# Fitting a minibinder to a greasy patch with a charged rim

This site on a DUF2384 domain-containing protein from Massilia forsythiae posed a problem of mixed chemistry. Leucines, methionines and aromatic rings lay beside acidic and basic side chains. A binder had to cover the oily surface without burying polar groups that lacked a partner.

Target sequence: MKAFAADLGIPQDRFFRMFGIAQATVTRKALKQQAMSVDESAKIVGMAKLVGQVETMLEQSGDPELMRDFDAPKWLARWIEEPSPALGDKRPAEYMDTIEGQEMVSRLLSMMQTGAYA

The starting design was a helical minibinder of 63 residues: MSRKEFEQQHNMAMAIFLLIRLRRSKDPKERERLAREIEEYIGTMPPEVAKRFEDALDRILAQ

This is the structural model for those sequences.
């Protein structure tokens, strides 16, 4: 996790907030010589991409002061754990371990901006 | 983040999404509906945040 975050150029604490993992949990895995699984790595990368997507979408308001009190990583980390009617009440987090699932969650997120009209 | 904190953050995101749609809309009935929805989200915000969103809404409606 720590080496993976550094390779992507993302601060380690941002990864922990985005993934919802306490620092103690990461240290505990390292002490037990446990490697982060491919699925865990894919979720972290996918989460980073989704955070960027949220920030890009909200910047379209053209008013940066509206985002001043908004914490996209923190919001997204919680949002993916909320059951979604569009997913049959499953949580977006359940889809984040595959590329195809991440693409579906990305589309769901985009529909939040455009879909309230329906 | 707590449920309360999430709801506040979520309502801000939704208000921003609606403001983007309002700015792009040319239909007077849709603009009126969007403005009402935005006001509902603003009503859930702390006063200092609500003021920023009210100002943004007023600017877009004046366009």
């Amino acid at each position: 996790m720590k080496a993976f975050a550094a390779d992507l150029g993302i601060p380690q604490d941002r990864f922990f907030r985005m993934f919802g993992i306490a620092q103690a949990t990461v240290t505990r895995k390292a002490l037990k010589q446990q490697a982060m699984s491919v699925d865990e790595s894919a979720k972290i990368v996918g989460m980073a991409k989704l955070v960027g997507q949220v920030e890009t979408m909200l910047e379209q308001s053209g008013d940066p002061e509206l985002m001043r009190d908004f914490d996209a990583p923190k919001w997204l980390a919680r949002w993916i754990e909320e059951p979604s009617p569009a997913l049959g009440d499953k949580r977006p987090a359940e889809y984040m371990d595959t590329i195809e699932g991440q693409e579906m969650v990305s589309r769901l997120l985009s529909m939040m901006q455009t879909g309230a009209y329906a | 983040m707590s449920r309360k904190e999430f709801e506040q953050q979520h309502n801000m995101a939704m208000a921003i999404f609606l403001l983007i749609r309002l700015r792009r809309s040319k239909d007077p009935k849709e603009r009126e509906r969007l403005a009402r929805e935005i006001e509902e989200y603003i009503g859930t915000m702390p006063p200092e945040v609500a003021k920023r969103f009210e100002d943004a809404l007023d600017r877009i409606l004046a366009q």

Every structure and binding effect described here was computed, and none was measured. At each step, a script mutated the best design so far. Mutated residues always belong to the binder, and the target's residues are marked as such.

## 1. Phe6 to Leu, Ile16 to Phe

In the first helix, Phe6 lay against target Trp75, Arg78, Trp79 and Glu82, while Ile16 touched target Leu58 and Leu66. Predicted affinity fell steeply. The variant could not be placed reliably on the target, so either the lost ring at 6 or the added bulk at 16 may have been responsible.

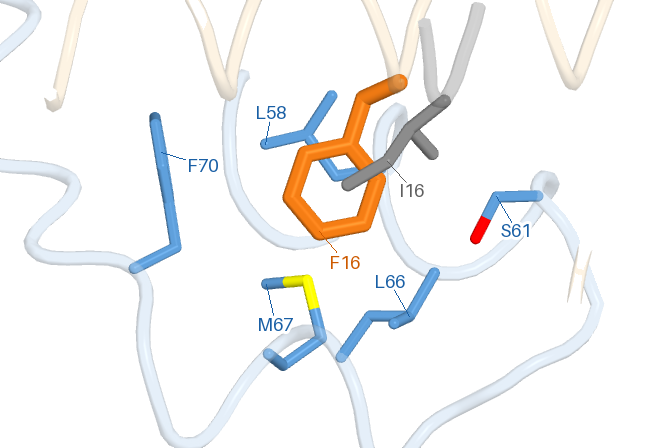
Ile16 to Phe near target Leu58, Leu66 and Phe70, with the old side chain gray, the new one orange and target residues blue. The close-ups each come from a single predicted structure, whose polar contacts are dashed; the description keeps to bonds found in a majority of the models.

## 2. Met1 to Ala, Arg52 to Pro

Met1 rested on target Lys74, Trp75 and Arg78, with a backbone hydrogen bond to the last. Arg52, in the third helix, touched target Glu65 and formed a salt bridge with Asp69, though it sat near the like-charged Arg68.

In simulations, the variant was predicted to bind much less favorably than the starting design. Ala1 made no lasting contact, and Pro52 kept only target Glu65. Proline may also have strained the helix, and a new salt bridge from binder Glu5 to target Lys74 did not compensate.

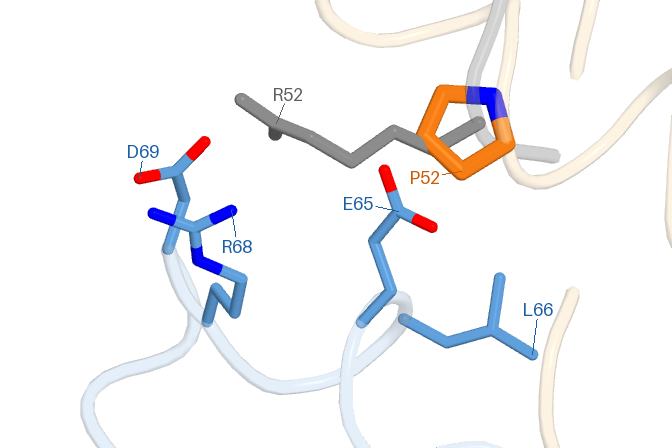
Arg52 to Pro beside target Glu65, Arg68 and Asp69.

## 3. Glu5 to Lys, Gln9 to Ser

Glu5 had no stable partner. Gln9 hydrogen-bonded to the backbone of target Asp69 and Asp71 and leaned on Phe70 and Trp75. Together, the mutations were predicted to reduce affinity sharply. Lys5 found no partner either, and Ser9 only grazed the two rings, probably being too short to reach the backbone.

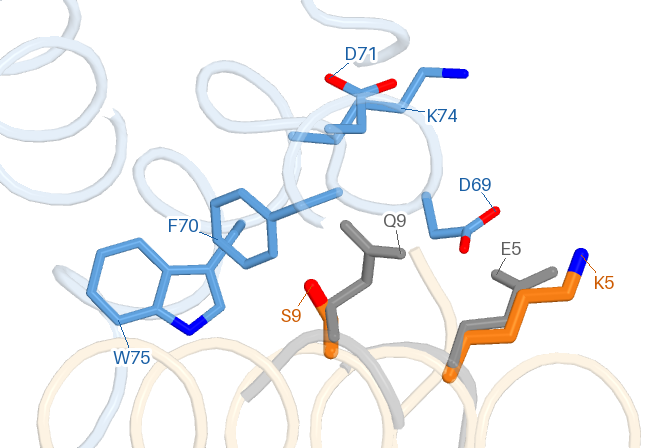
Gln9 to Ser and Glu5 to Lys, with target Asp69, Phe70, Asp71, Lys74 and Trp75.

## 4. Ile16 to Ser, Phe53 to Leu

Ile16 and Phe53 both contacted target Leu66, and Ile16 also reached Leu58. With these mutations, modelled binding appeared greatly diminished. Leu53 held its contact, but Ser16 traded both leucines for target Met67, and several other contacts along the first helix lapsed. A small polar residue likely left the oily surface poorly covered.

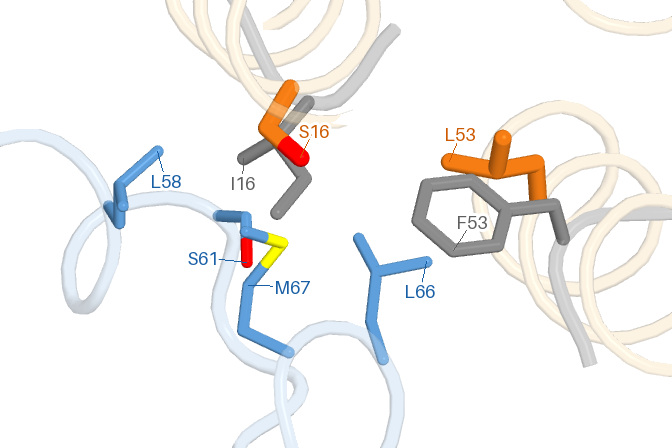
Ile16 to Ser and Phe53 to Leu, with target Leu58, Leu66 and Met67.

## 5. Gln9 to Asn, Phe17 to Met

Gln9 bonded to the target backbone, and Phe17 sat among target Met57, Leu58, Met112 and Gln113. Grafting on this pair loosened the predicted grip considerably. Met17 kept the same neighbors, whereas Asn9 touched the rings but lost the hydrogen bonds. Even an amide one carbon shorter seemed unable to span the gap.

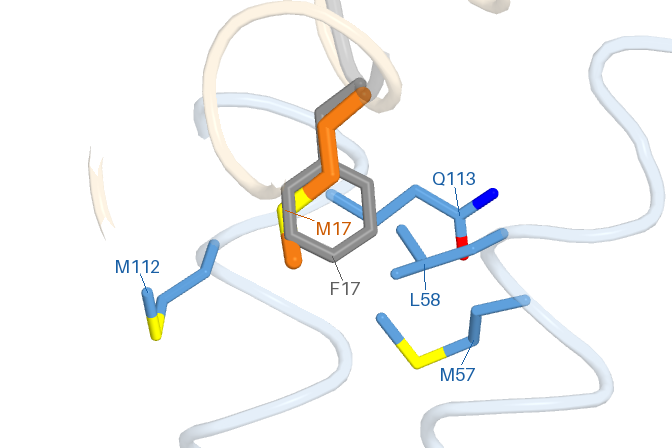
Phe17 to Met among target Met57, Leu58, Met112 and Gln113.

## 6. Phe6 to Met, Ile20 to Thr

Phe6 covered the target's Trp75 and Trp79, and Ile20 lay along its Gln60 and Ser61. If tested, this variant would be expected to finish far behind the starting design. No dependable binding arrangement emerged. Both mutations trimmed nonpolar surface, and their effects could not be separated.

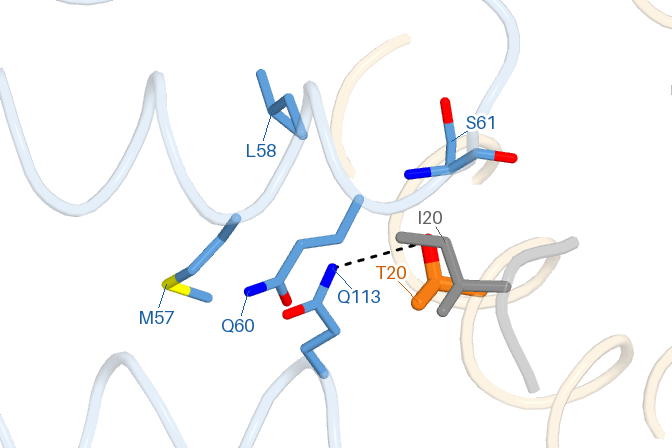
Ile20 to Thr near target Leu58, Gln60 and Ser61.

## 7. Arg3 to Tyr, Phe17 to His

Arg3 only brushed target Arg78, while Phe17 occupied the patch between target Met57 and Met112. Computed affinity dropped a long way. Tyr3 remained peripheral, and His17 lost target Met57. A polar ring was plausibly a poor match for such oily neighbors.

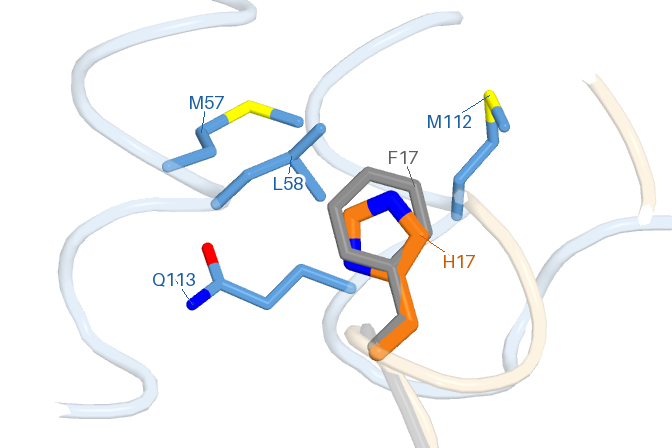
Phe17 to His with target Met57, Leu58, Met112 and Gln113.

## 8. Arg23 to Lys, Tyr41 to Arg

Arg23 hydrogen-bonded to the backbone of target Gln60 and Ser61. Tyr41, in the second helix, made no regular contact with the target. In simulations, the variant was predicted to bind more favorably than the starting design. It became the best design so far, with both mutations carried forward.

Lys23 kept only the bond to target Ser61, and Arg41 stayed off the interface. Elsewhere, binder Met14 met target Met112 and binder Arg21 met target Gln113. That extra packing may have helped, but the mutated residues' own contacts did not explain the gain.

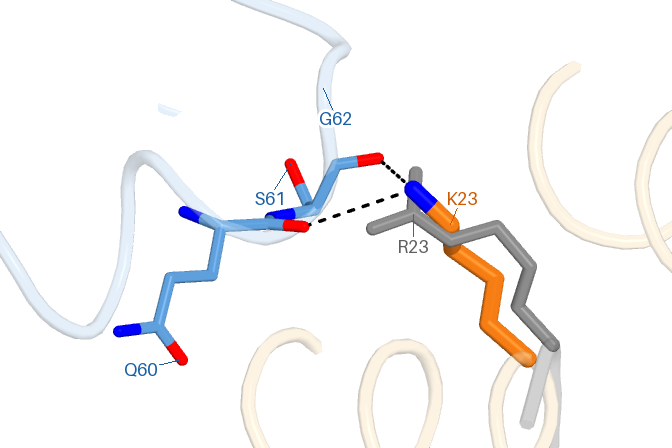
Arg23 to Lys beside target Gln60, Ser61 and Gly62.

## 9. His10 to Trp, Leu19 to Phe

His10 touched and hydrogen-bonded to target Trp75, and Leu19 skimmed target Leu66. Compared with the best design so far, the pair was predicted to weaken binding greatly.

Trp10 spread across target Trp75, Trp79, Met112 and Tyr117, and Phe19 settled on target Leu66. However, the hydrogen bond vanished and binder Ile20 and Arg21 lost contacts, suggesting that the larger rings had nudged the helix.

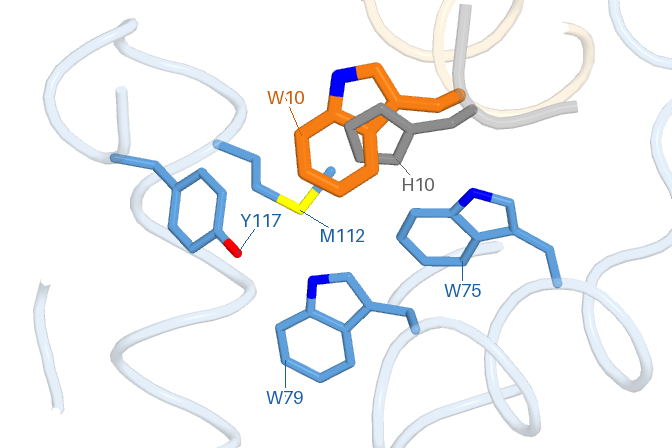
His10 to Trp with target Trp75, Trp79, Met112 and Tyr117.

## 10. Ile16 to Leu, Phe17 to Tyr

These neighbors shared target Leu58, with Ile16 also reaching Leu66 and Phe17 extending to Met57, Met112 and Gln113. With both replaced, predicted binding appeared much weaker. Leu16 kept its partners, but Tyr17 lost target Met57, and binder Met14 left target Met112. The added hydroxyl may have been hard to accommodate, though the reshaped side chain at 16 could also have mattered.

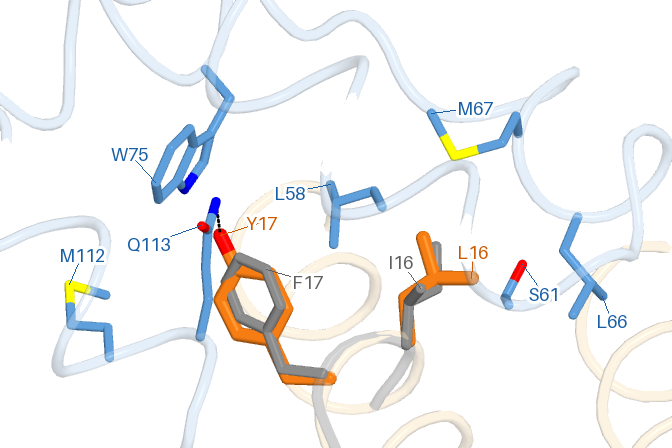
Phe17 to Tyr and Ile16 to Leu, with target Leu58, Leu66, Met112 and Gln113.

## 11. Phe6 to Val, Arg21 to Glu

Phe6 rested on the target's tryptophans, and Arg21 on its Gln113 and Thr114. Introducing the pair severely loosened the modelled grip, leaving no trustworthy structure of the complex. Every replacement of Phe6 had ended this way, which suggested that its ring was an anchor, although each came with another mutation.

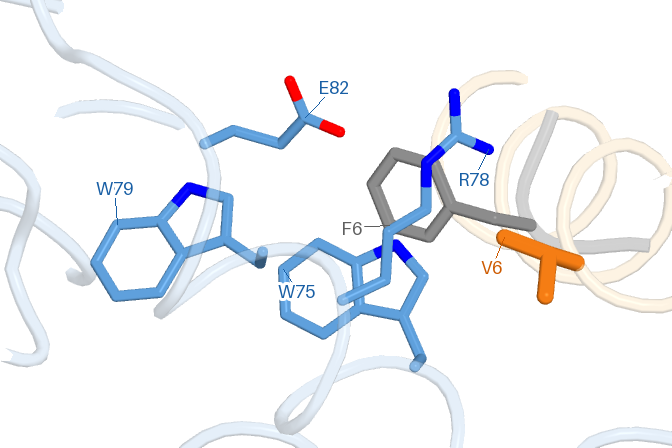
Phe6 to Val with target Trp75, Arg78, Trp79 and Glu82.

## 12. Met1 to Phe, Phe17 to Pro

Met1 lay across target Lys74, Trp75 and Arg78, and Phe17 touched both target Met57 and Met112. In a test, this variant would be expected to trail the best design so far by a wide margin. Phe1 held only target Arg78, and Pro17 lost both methionines. Proline cannot donate a backbone hydrogen bond, so it probably also distorted the main binding helix.

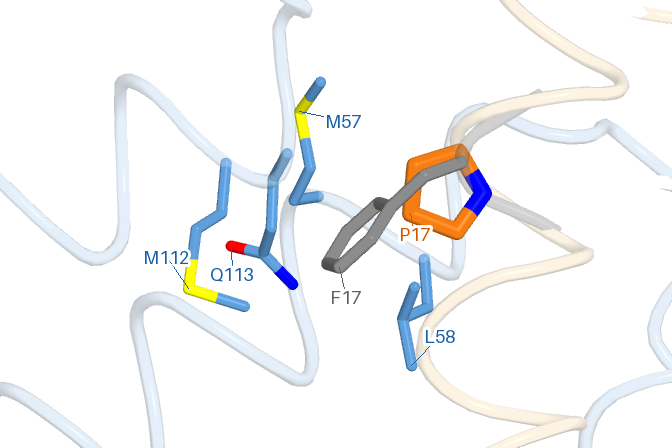
Phe17 to Pro among target Met57, Leu58, Met112 and Gln113.

## 13. Ala13 to Tyr, Arg24 to Ser

Ala13 touched target Phe70, and Arg24 hydrogen-bonded to target Gln60. The affinity prediction went sharply down. Tyr13 added target Val54, Trp75 and Met112, but Ser24 reached nothing, and binder Met14, Ile20 and Arg21 each lost packing. Tyrosine may have been too large for the space, although the missing hydrogen bond offered another explanation.

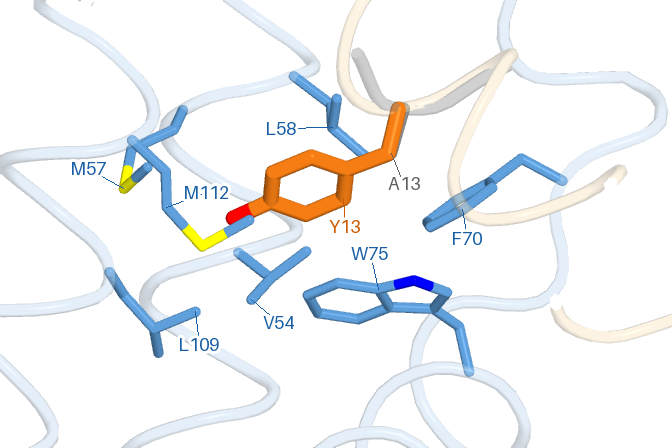
Ala13 to Tyr with target Val54, Phe70, Trp75 and Met112.

## 14. His10 to Phe, Ile20 to His

His10 bonded to target Trp75, while Ile20 lay against target Leu58, Gln60 and Ser61. The simulated variant was predicted to bind far less favorably than the best design so far, and its placement was uncertain. Phenylalanine could not supply histidine's hydrogen bond, and position 20 had turned polar beside a leucine. Either could have been costly.

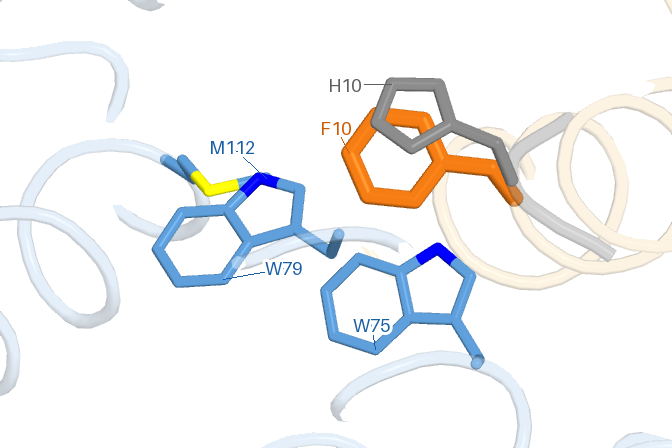
His10 to Phe, laid onto the earlier design's pose, with target Trp75, Trp79 and Met112.

## 15. Lys23 to Asn, Phe53 to Leu

Lys23 reached the backbone of target Ser61, and Phe53 touched target Leu66. The mutations were predicted to reduce affinity, though less drastically than those of step 4, which also included Leu53. That residue again kept its contact, while Asn23 lost hold of the target, probably for lack of length.

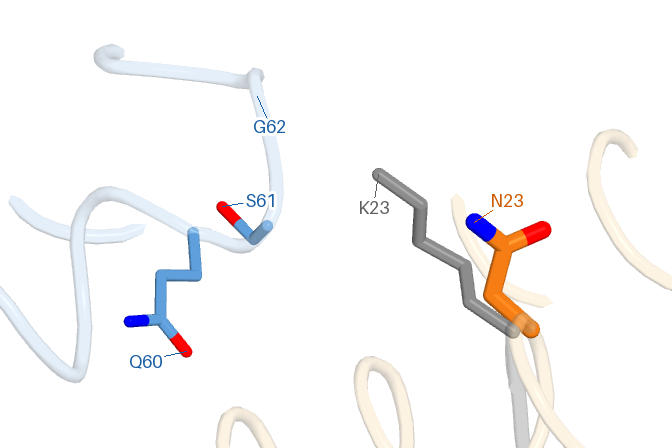
Lys23 to Asn near target Gln60, Ser61 and Gly62.

## 16. Arg3 to Ala, Phe17 to Arg

Arg3 sat near the like-charged target Arg78, and Phe17 covered target Met57, Leu58, Met112 and Gln113. In the presence of these mutations, computed binding appeared far poorer. Ala3 removed the possible repulsion. Arg17 hydrogen-bonded to the backbone of target Met112 but abandoned Met57 and Leu58, likely a poor exchange on an oily patch.

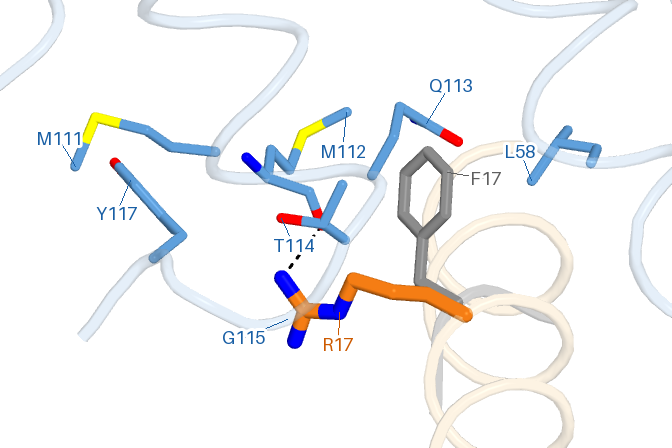
Phe17 to Arg with target Leu58, Met112 and Gln113.

## 17. Ala13 to Leu, Phe17 to Leu

Ala13 contacted only target Phe70, one helical turn from where Phe17 met target Met57, Leu58, Met112 and Gln113. Adding both leucines improved the predicted grip. This became the best design so far, retaining Lys23 and Arg41.

Leu13 touched target Leu58, Phe70 and Trp75, and Leu17 preserved all of phenylalanine's partners, although binder Met14 and Arg21 lost packing. Growing one side chain while shrinking its neighbor may have filled the surface more evenly, but neither mutation was tried alone.

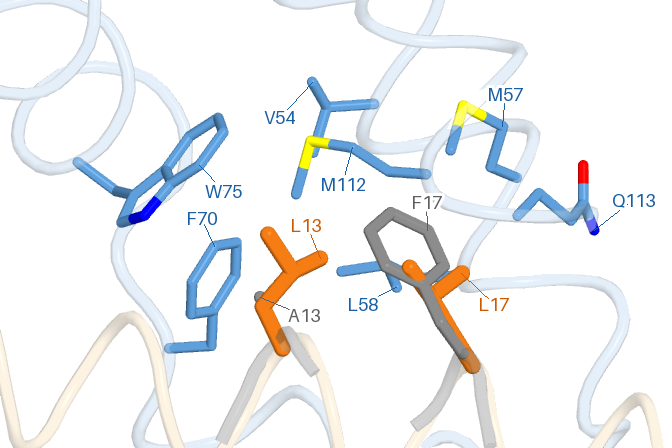
Phe17 to Leu and Ala13 to Leu, with target Met57, Leu58, Phe70, Trp75 and Met112.

## 18. Arg21 to Ala, Ala56 to Gly

Arg21 now only grazed target Gln113, Thr114 and Gly115, and Ala56 touched target Leu66. If tested, the variant would be expected to come out about level with the best design so far, so it was not adopted. Ala21 lost contact, and Gly56 merely brushed target Asp63. Neither original side chain seemed to contribute much.

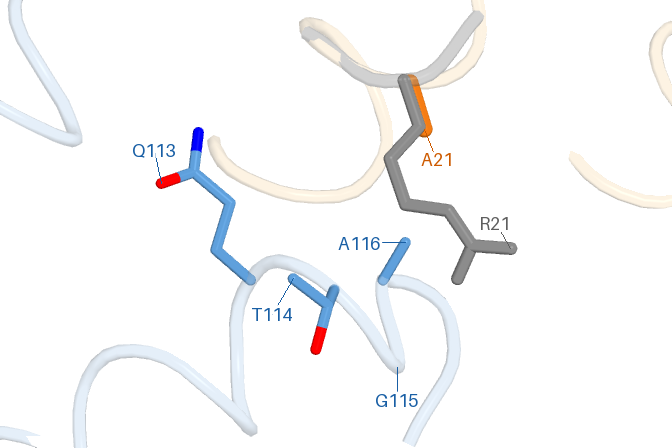
Arg21 to Ala near target Gln113, Thr114 and Gly115.

## 19. Lys23 to Gln, Asp58 to Ala

Lys23 bonded to the backbone of target Ser61, while Asp58 had no lasting target partner. Predicted affinity was essentially flat, and the mutations were not kept. Gln23 preserved the hydrogen bond and leaned on Ser61, while Ala58 stayed out of contact. Reach appeared to matter more than charge at 23.

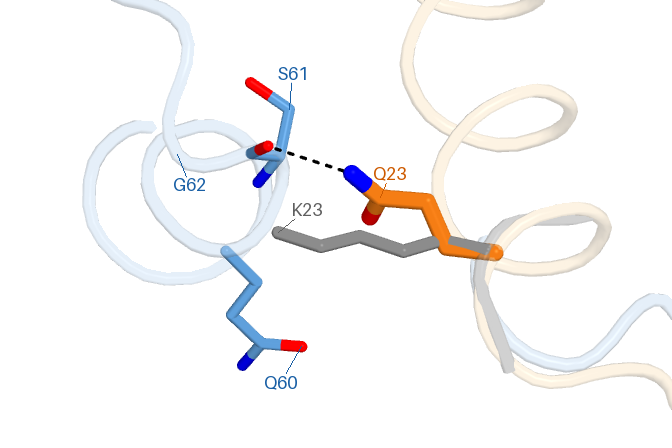
Lys23 to Gln beside target Gln60, Ser61 and Gly62.

## What this target wants from a binder

The overall best came from step 17 and carried Ala13 to Leu, Phe17 to Leu, Arg23 to Lys and Tyr41 to Arg. It had a confidently modelled interface and was predicted to bind far better than the starting design.

Final sequence: MSRKEFEQQHNMLMAILLLIRLKRSKDPKERERLAREIEERIGTMPPEVAKRFEDALDRILAQ

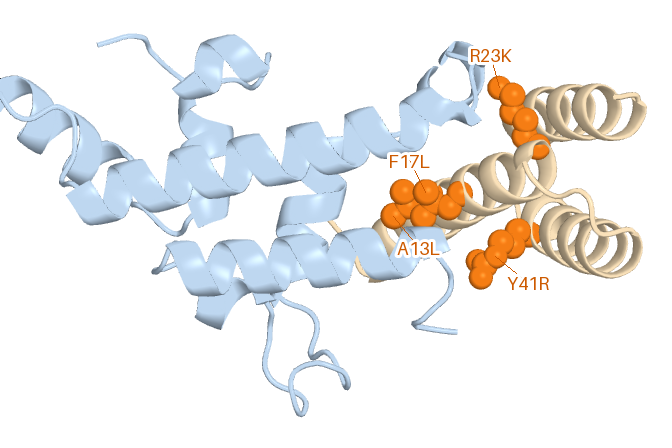
The final complex, with the target pale blue, the binder pale orange and side chains that differ from the start as orange spheres.

Because mutations came in pairs, preferences at single positions remain inferences. The predictions favored a first helix with Phe6 against the target's tryptophans and a nonpolar stripe of Leu13, Ile16, Leu17 and Ile20 around target Leu58. Met1 covered target Lys74, Trp75 and Arg78 at one end.

They also favored polar groups with the right reach: Gln9 to the backbone of target Asp69 and Asp71, His10 to target Trp75, and a long donor at 23 to the backbone of target Ser61. On the third helix, Phe53 covered target Leu66, while Arg52 and Arg59 paired with target Asp69 and Asp63. Positions 21, 56 and 58 looked tolerant.

The predictions argued against losing the ring at 6, shortening 9, or shortening 23 to asparagine. They also disfavored polar or charged residues in the oily stripe, proline within the binding helices, and large rings at 10 or 13, even when those touched more of the target.